The target is a bacterial mRNA interferase: MTTPKQGDIYLVVLDPTIGTEMAKTRPGVIISNDHANKGSNRVSIVPITSSNVVKVYPFEVFLPAKSESSLTCDSKIACDQVRSIDKRRLLKKLGSVSYDTMEGIKAALRLHFAL

The starting binder is a nanobody, numbered sequentially along its chain: QVQLQESGGGLVQAGGSLRLSCAASAAGDIVVEMGWYRQAPGKERAAAAAAFINGFVLAADSVKGRFTISRDNAKNTVYLQMNSLKPEDTAVYYCAATTLSNLDYIYWGQGTQVTVSS

Co-folded model of the target and the binder:
């Protein structure tokens, strides 16, 4: 299995267990650093959503359709919704963000976390 | 434009086993999740088990250790091996699938009856 890298976009199983509904699956960006990604069973991600993309808050990053991934819709990266997940929940690599997009993600994370 | 073909239900005595199959027709799309839901009489439909394209699986607590889900990606087919069946497992079992091109939509099978007699 290929080691996930910072900036990679994966399809991710977000729910920890199943209950009365099917587990939610959506794209996300690996934000954990590559030393941690190599040495841990877990990675940190921020999810990608196509909901409400006309409003992009300072802790979100706009991602145009078919720009840096195979996603067919305009999307945004919700950098306030950080999740730590088991690597087994990384279903399929969909692409990688550009350097500029990753710098935008870092700025959004600094803002959100007051760093 | 996904079609699900379920098979394998029926009547079985408590303690017995059944194996359900569900094949997906999803031309030109990737089936990222397939799973089984069940609806017992008078109850809401609930997830039993799910299998993902990379081999990751989830199962509801009520069936862990007794039900095993497996998946053949080449055939877009999911199997549910149900062992140590109990009367409370009596339900209509529905195959469900999601695809990469439409992650928010769930495709449903017609359902197959499983009846576990005491």
């Amino acid at each position: 299995m290929t080691t996930p890298k910072q900036g990679d976009i994966y399809l991710v199983v977000l729910d920890p267990t199943i209950g009365t509904e099917m587990a939610k699956t959506r794209p996300g960006v690996i934000i954990s650093n590559d030393h941690a990604n190599k040495g841990s069973n877990r990675v940190s991600i921020v999810p990608i959503t196509s909901s409400n993309v006309v409003k992009v808050y300072p802790f979100e990053v706009f991602l145009p359709a078919k720009s840096e991934s195979s996603l067919t819709c305009d999307s945004k990266i919700a950098c306030d919704q950080v999740r730590s997940i088991d690597k087994r929940r990384l279903l399929k690599k969909l692409g990688s963000v550009s350097y500029d997009t990753m710098e935008g993600i870092k700025a959004a994370l600094r803002l959100h976390f007051a760093l | 434009q996904v079609q699900l073909q379920e098979s394998g239900g029926g009547l079985v005595q408590a303690g017995g086993s059944l194996r359900l199959s569900c094949a997906a027709s999803a031309a030109g799309d990737i089936v990222v999740e397939m799973g089984w839901y069940r609806q017992a009489p008078g109850k809401e439909r609930a997830a039993a088990a799910a299998a993902f394209i990379n081999g990751f699986v989830l199962a509801a607590d009520s069936v862990k250790g007794r039900f095993t889900i497996s998946r053949d990606n080449a055939k877009n087919t999911v199997y549910l091996q149900m062992n140590s069946l109990k009367p409370e497992d009596t339900a209509v079992y529905y195959c469900a699938a999601t695809t990469l091109s439409n992650l928010d939509y769930i495709y449903w099978g017609q359902g197959t009856q499983v009846t576990v007699s005491s």

All structures here are modeled, and every effect on binding is a prediction rather than a measurement.

The first mutant, with tyrosine in place of the binder's Asn54 and serine in place of its Asp104, is predicted to bind far worse than its parent, the starting design. In CDR2, Asn54 hydrogen bonds to the target backbone at Arg88 and Leu90 and rests against target Leu91, while Asp104 in CDR3 only grazes target Arg26. The mutant has no reliable modeled pose. Losing the amide's hydrogen bonds is a plausible cause, though the two mutations are not separated.

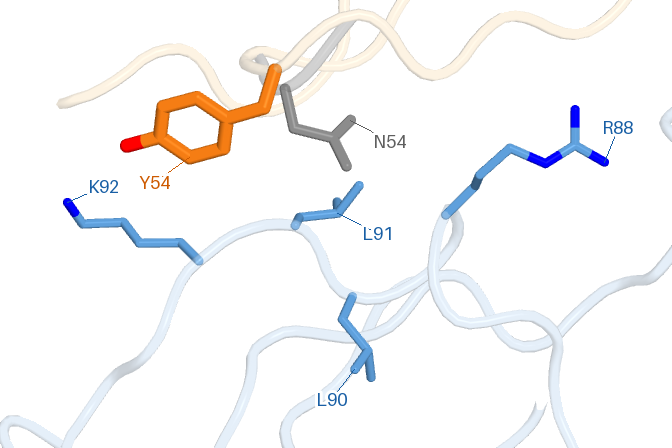
Tyrosine in place of Asn54, overlaid on the parent's pose, with the old side chain gray, the new one orange and target Arg88, Leu90, Leu91 and Lys92 blue. Only one of the repeated predictions is pictured each time, with dashes for its possible hydrogen bonds; the text goes by what most predictions agree on, which may be fewer bonds.

With glutamine in place of Asn54 and glutamate in place of Leu103, the predicted interaction with the target is greatly weakened. The binder can no longer be placed with confidence. Glutamine keeps the amide, but its extra carbon may misalign it with the target backbone. Glutamate puts a charge where CDR3 had a nonpolar contact with target Leu11, so either mutation could be responsible.

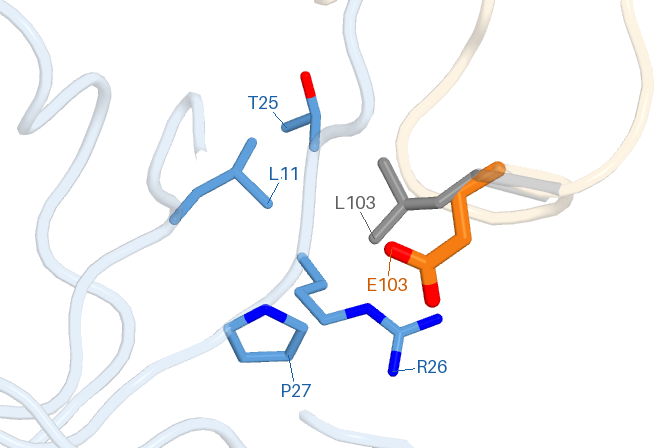
Glutamate in place of Leu103, overlaid on the parent's pose beside target Leu11, Thr25, Arg26 and Pro27.

The binder is altered by leucine in place of both Phe52 and Ile53, and its modeled grip loosens. In the parent, the Phe52 ring lies against target Val13 and Leu91, whereas Ile53 only brushes that leucine. The mutant's pose is uncertain. A leucine may cover this hydrophobic patch less fully than a ring does, although position 53 could also contribute.

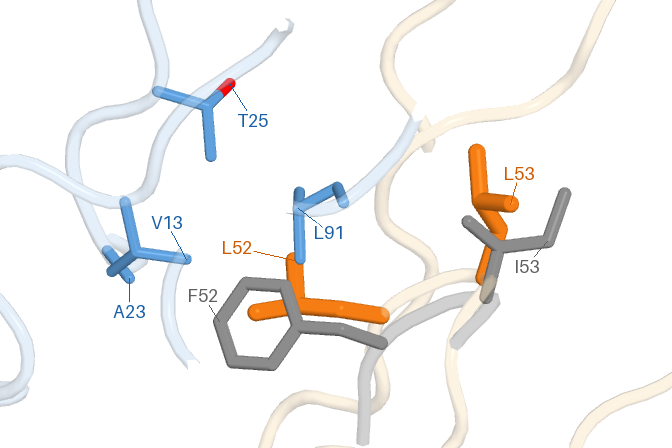
Leucine in place of Phe52 and of Ile53, with target Val13, Ala23, Thr25 and Leu91.

Valine in place of Ala59 brings essentially no change in computed affinity. Both side chains make only glancing contact with target Ile18, so the added methyl groups appear to find little to pack against. The parent keeps its alanine.

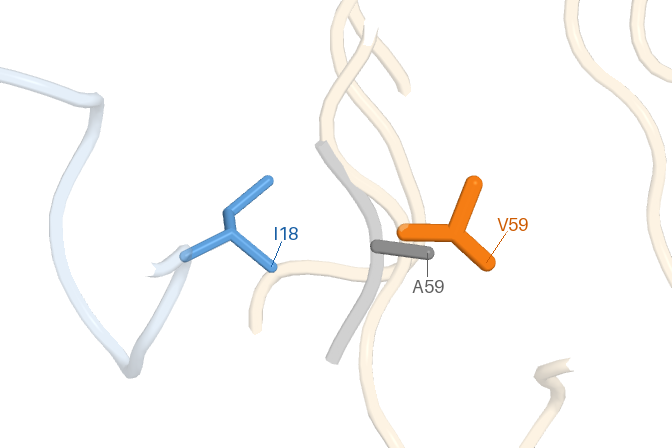
Valine in place of Ala59, near target Ile18.

With aspartate in place of Phe56 and tryptophan in place of Leu103, predicted affinity decreases relative to the parent. Phe56 normally sits against target Val13, Arg88 and Arg89, and Leu103 against target Leu11. An acid might seem suited to two arginines, but it gives up the ring's broad packing surface, and tryptophan may be too bulky for the leucine's space. With no dependable pose for the mutant, both explanations remain inferences.

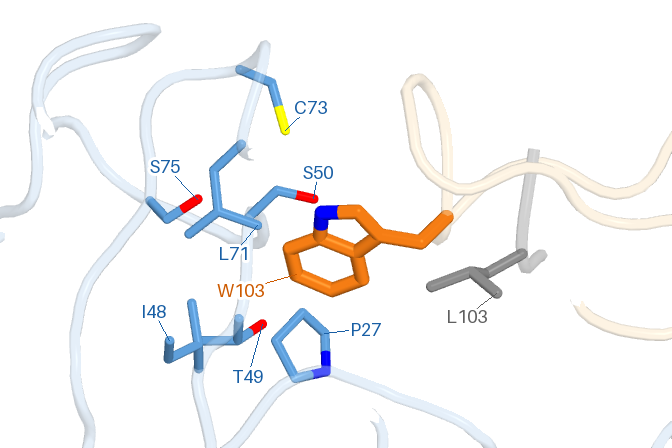
Tryptophan in place of Leu103, with target residues including Pro27, Ile48, Leu71 and Cys73.

The binder with glycine in place of Leu100 is expected to bind less avidly than the parent. This CDR3 leucine contacts target Leu94, and without it the model finds no convincing placement. Glycine removes the hydrophobic side chain and frees the backbone, so the loss probably reflects missing packing, a floppier loop or both.

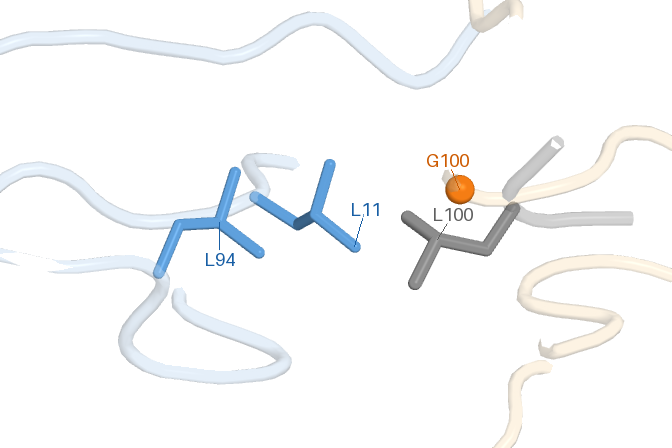
Glycine in place of Leu100, with target Leu11 and Leu94.

Set against the parent, valine in place of Leu103 is predicted to be far worse. The parent's leucine reaches target Leu11, while the mutant has no well-defined pose. Hydrophobicity alone is apparently not enough here. Valine is shorter and branches next to the backbone, so it may fall short of the target or change the shape of CDR3.

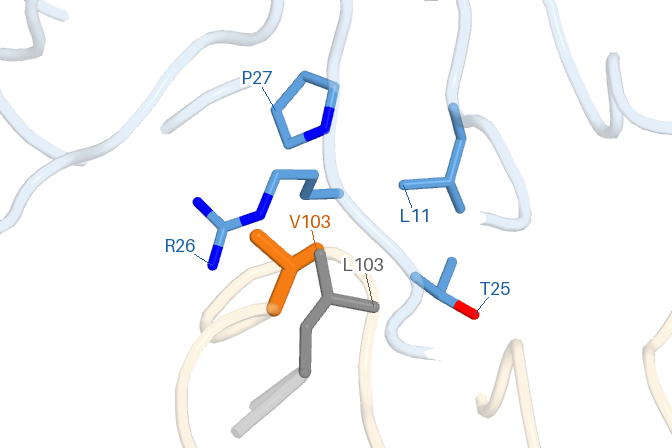
Valine in place of Leu103, with target Leu11, Thr25, Arg26 and Pro27.

In the mutant with arginine in place of Phe56 and serine in place of Thr98, the modeled interaction is much weaker. Its geometry is unresolved, but in the parent's arrangement the new positive charge would replace a ring lying against target Arg88 and Arg89, making repulsion a reasonable guess. Thr98 only skims target Met22, and the serine's share in the loss is unknown.

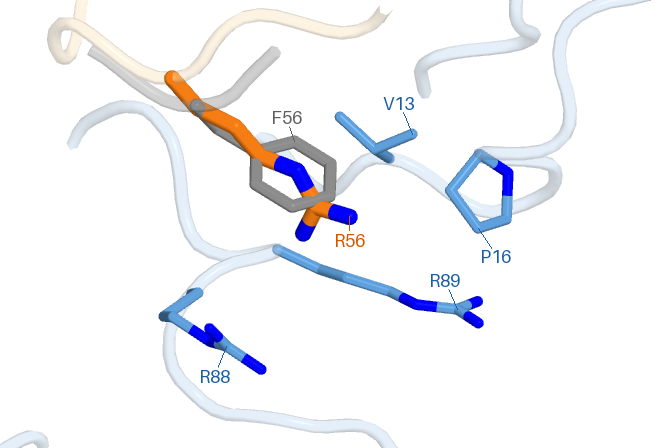
Arginine in place of Phe56, with target Val13, Pro16, Arg88 and Arg89.

Putting leucine in place of Asn54 greatly loosens the binder's predicted grip, and no trustworthy pose remains. Leucine resembles asparagine in size and branching, but its side chain cannot hydrogen bond to the backbone of target Arg88 and Leu90. Together with the tyrosine and glutamine mutants, this single mutation suggests that the site needs a polar group held at a short reach.

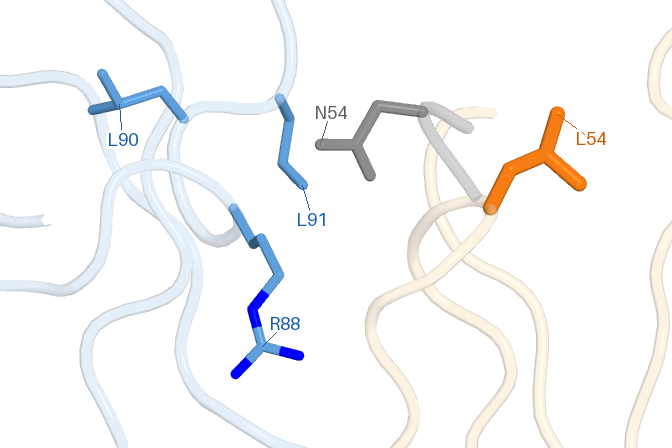
Leucine in place of Asn54, overlaid on the parent's pose beside target Arg88, Leu90 and Leu91.

Tyrosine in place of both Ala59 and Leu100 gives a large loss in computed affinity. In the parent, Ala59 lies at the fringe of target Ile18 and Leu100 meets target Leu94. A large ring with a polar tip could be hard to fit at either site, but the mutant's placement is too uncertain to show which.

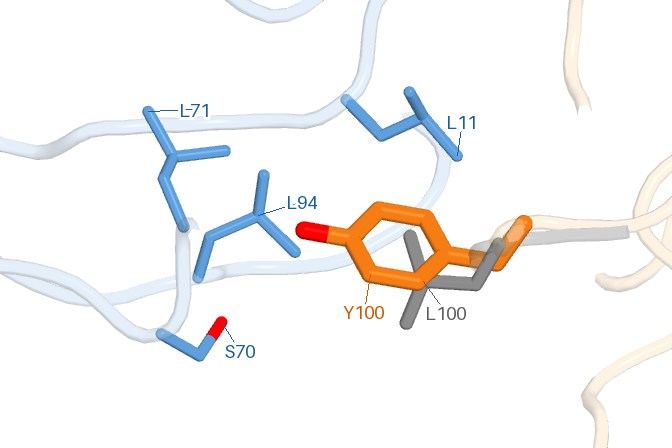
Tyrosine in place of Leu100, with target Leu11, Ser70, Leu71 and Leu94.

With isoleucine in place of Thr98, predicted affinity increases relative to the parent. Threonine hardly reaches target Met22, whereas isoleucine packs against it. The mutation keeps the branch near the backbone and trades a hydroxyl for a longer nonpolar arm, which likely suits methionine's greasy side chain. CDR2 also gains contacts, Phe52 with target Thr25 and Ile53 with target Leu91. This mutant becomes the parent.

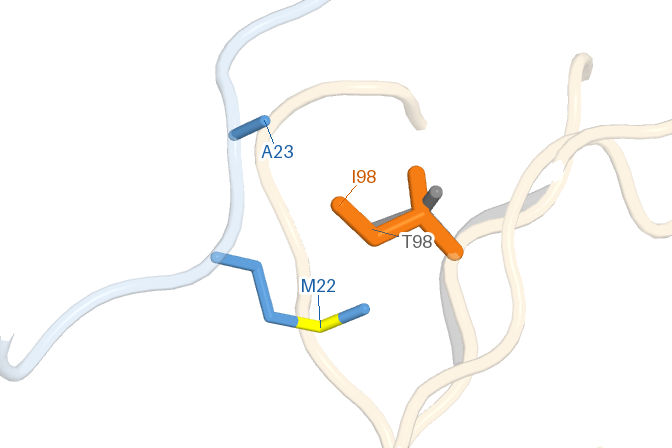
Isoleucine in place of Thr98, with target Met22 and Ala23.

In the mutant with isoleucine in place of Val31 and valine in place of Glu33, the modeled interaction is strengthened. Position 31 in CDR1 has no lasting target contact in either form. Val33 keeps the glutamate's contact with target Met22 but gives up its hydrogen bond to the backbone of target Ala23.

Packing around target Met22 also shifts: the binder's Ala47 and Ala50 now meet it, while its Ala96 and Ile106 no longer do. Ala47 gains target Glu21 as well. A less polar setting for the methionine may outweigh the lost bond, though neither mutation is tested alone. Both are carried forward.

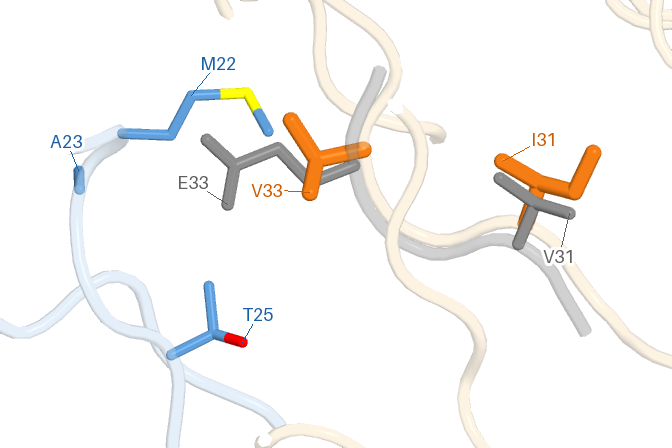
Valine in place of Glu33 and isoleucine in place of Val31, with target Met22, Ala23 and Thr25.

The binder is altered by leucine in place of Ala50 and threonine in place of Ile98, and its predicted grip loosens sharply. Both positions lose target Met22: Leu50 rests on target Ile18 instead, and Thr98 makes no consistent contact. The binder's Ala47 also parts from target Glu21 and Met22, although its Ile106 regains the methionine. Undoing the favorable isoleucine probably explains some of the loss, and extra bulk at 50 may add to it. The parent is retained.

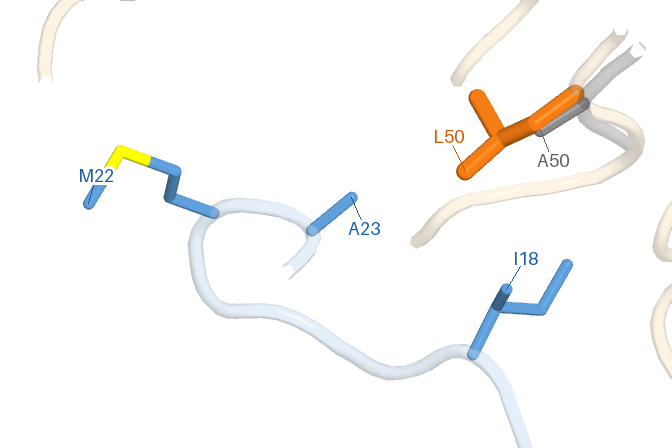
Leucine in place of Ala50, with target Ile18, Met22 and Ala23.

Leucine in place of Asp29, together with tyrosine in place of Phe56, yields a gain in computed affinity. Neither residue at 29 holds a steady contact with the target, and Tyr56 lies against target Val13, Arg88 and Arg89 just as phenylalanine does. A ring with a polar edge is a reasonable neighbor for arginines, but the contacts do not explain the gain. Both mutations pass into the new parent.

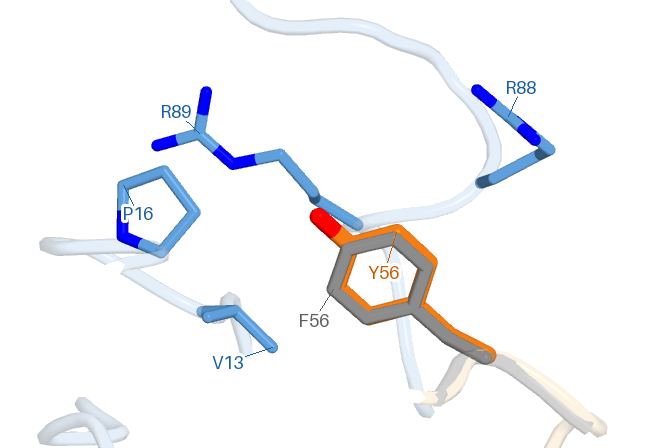
Tyrosine in place of Phe56, with target Val13, Pro16, Arg88 and Arg89.

With lysine in place of Leu58, predicted affinity falls below the parent's. Leucine contacts target Pro16, and lysine touches both that proline and target Ile18. The wider contact does not help, perhaps because both partners are nonpolar and offer nothing to offset a charge beside them.

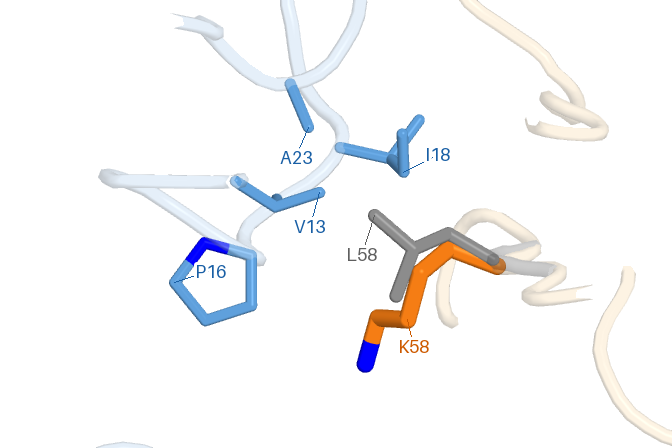
Lysine in place of Leu58, with target Val13, Pro16, Ile18 and Ala23.

The binder with glutamate in place of Val33 and phenylalanine in place of Tyr56 is expected to bind less avidly than the parent. Glu33 recovers its hydrogen bond to the backbone of target Ala23, and the ring at 56 keeps the same partners. Target Met22 exchanges the binder's Ala50 for its Ala96, and Leu58 loses target Pro16. Since the binder's Leu29 and Ile31 are still present, at least one of Val33 and Tyr56 appears useful in its own right. Both stay in the parent.

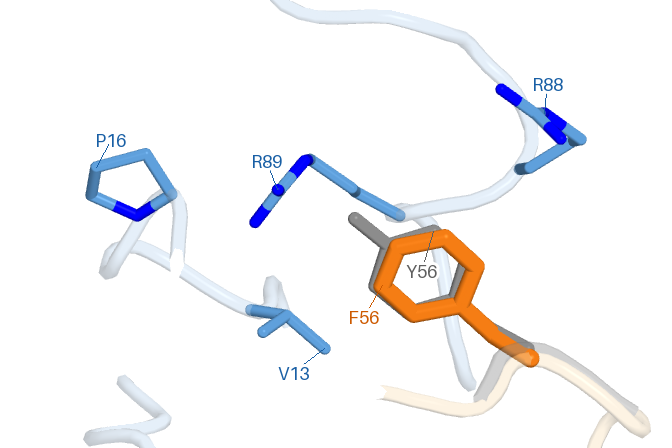
Phenylalanine in place of Tyr56, with target Val13, Pro16, Arg88 and Arg89.

Compared with the parent, glutamine in place of Phe52 is predicted to be far worse. The parent's ring spans target Val13, Thr25 and Leu91, and the mutant cannot be positioned reliably. A flexible polar side chain is presumably a poor cover for this largely hydrophobic patch. The earlier double mutant with leucine here is also consistent with a preference for the ring.

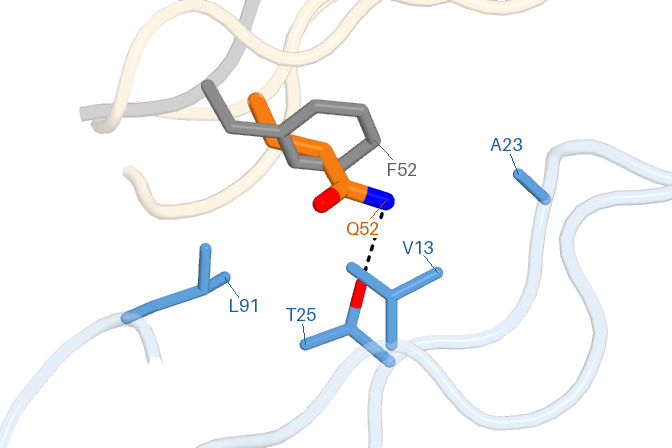
Glutamine in place of Phe52, with target Val13, Ala23, Thr25 and Leu91.

In the mutant with tyrosine in place of Ala50 and valine in place of Ile53, the modeled interaction is greatly weakened. Where alanine meets only target Met22, tyrosine also reaches target Ile18 and Ala23 and hydrogen bonds to the backbone of target Glu21. However, the binder's framework residues Tyr37 and Ala47 lose their packing against that glutamate. Val53 keeps the contact with target Leu91. As with leucine, bulk at 50 may disturb the framework's fit, although neither substitution is tested alone.

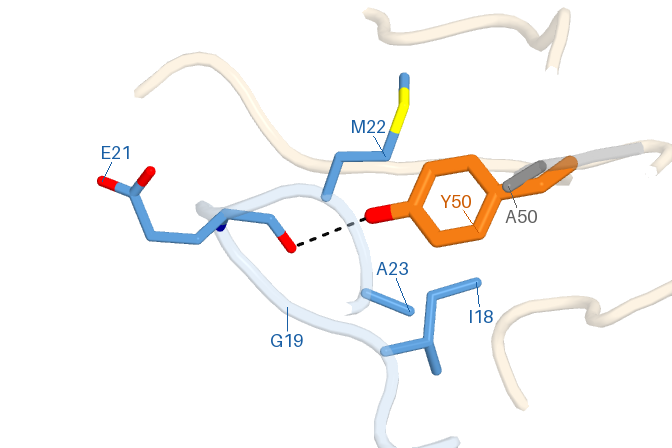
Tyrosine in place of Ala50, with target Ile18, Gly19, Glu21, Met22 and Ala23.

The current parent is altered by valine in place of Ala59, and its predicted grip stays about as it was. Either residue just brushes target Ile18, as in the starting design, which suggests that this position remains peripheral. The mutation is not kept.

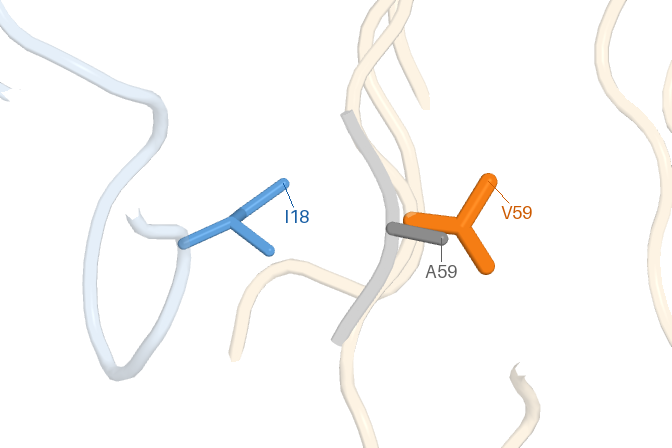
Valine in place of Ala59, beside target Ile18.

The best design overall has leucine in place of Asp29, isoleucine in place of Val31, valine in place of Glu33, tyrosine in place of Phe56 and isoleucine in place of Thr98. It is predicted to bind far better than the starting design, and its interface is modeled with confidence.

Its sequence is: QVQLQESGGGLVQAGGSLRLSCAASAAGLIIVVMGWYRQAPGKERAAAAAAFINGYVLAADSVKGRFTISRDNAKNTVYLQMNSLKPEDTAVYYCAAITLSNLDYIYWGQGTQVTVSS

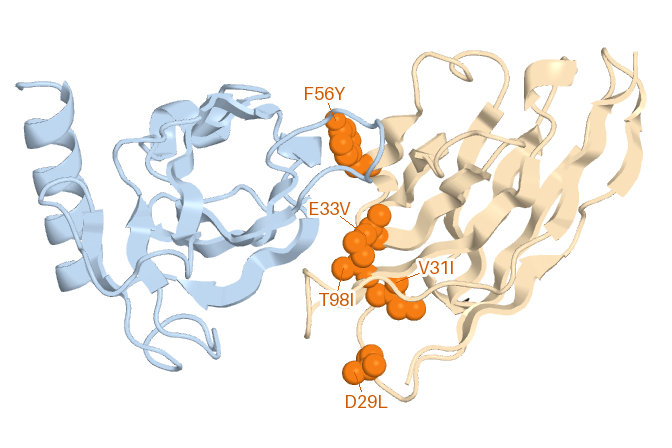
The whole final complex, with the target pale blue, the binder pale orange and the side chains that differ from the start as orange spheres.

The predictions favor a binder that surrounds target Met22 with closely fitted nonpolar side chains: isoleucine at 98, valine at 33 and alanine at 47 and 50. Of these, Ile98 has the clearest support, since it improves predicted binding on its own. The framework holds the same target loop through hydrogen bonds, from Tyr37 to target Glu21 and the Met22 backbone, and from the backbone of Ala47 to that of target Gly19.

In CDR2, they favor phenylalanine at 52 over target Val13, Thr25 and Leu91, and asparagine at 54 to bond with the backbone of target Arg88 and Leu90. Position 56 does best with an aromatic ring against target Val13, Arg88 and Arg89, and position 58 with leucine beside target Pro16. In CDR3, the preference is for leucine at 100, against target Lys92 and Leu94, and at 103, against target Leu11. The binder's Asp104 forms a salt bridge with target Arg26 in the final model, though its separate value is untested, as is that of the binder's Leu29 and Ile31.

The predictions argue against replacing Asn54, shortening Leu100 or Leu103, and putting a polar residue at 52 or a lysine at 58. On the weaker evidence of paired mutations, they also disfavor a charge at 56 and bulk at 50. An added contact or hydrogen bond does not by itself improve predicted binding, especially when it comes at the expense of packing around target Glu21 and Met22.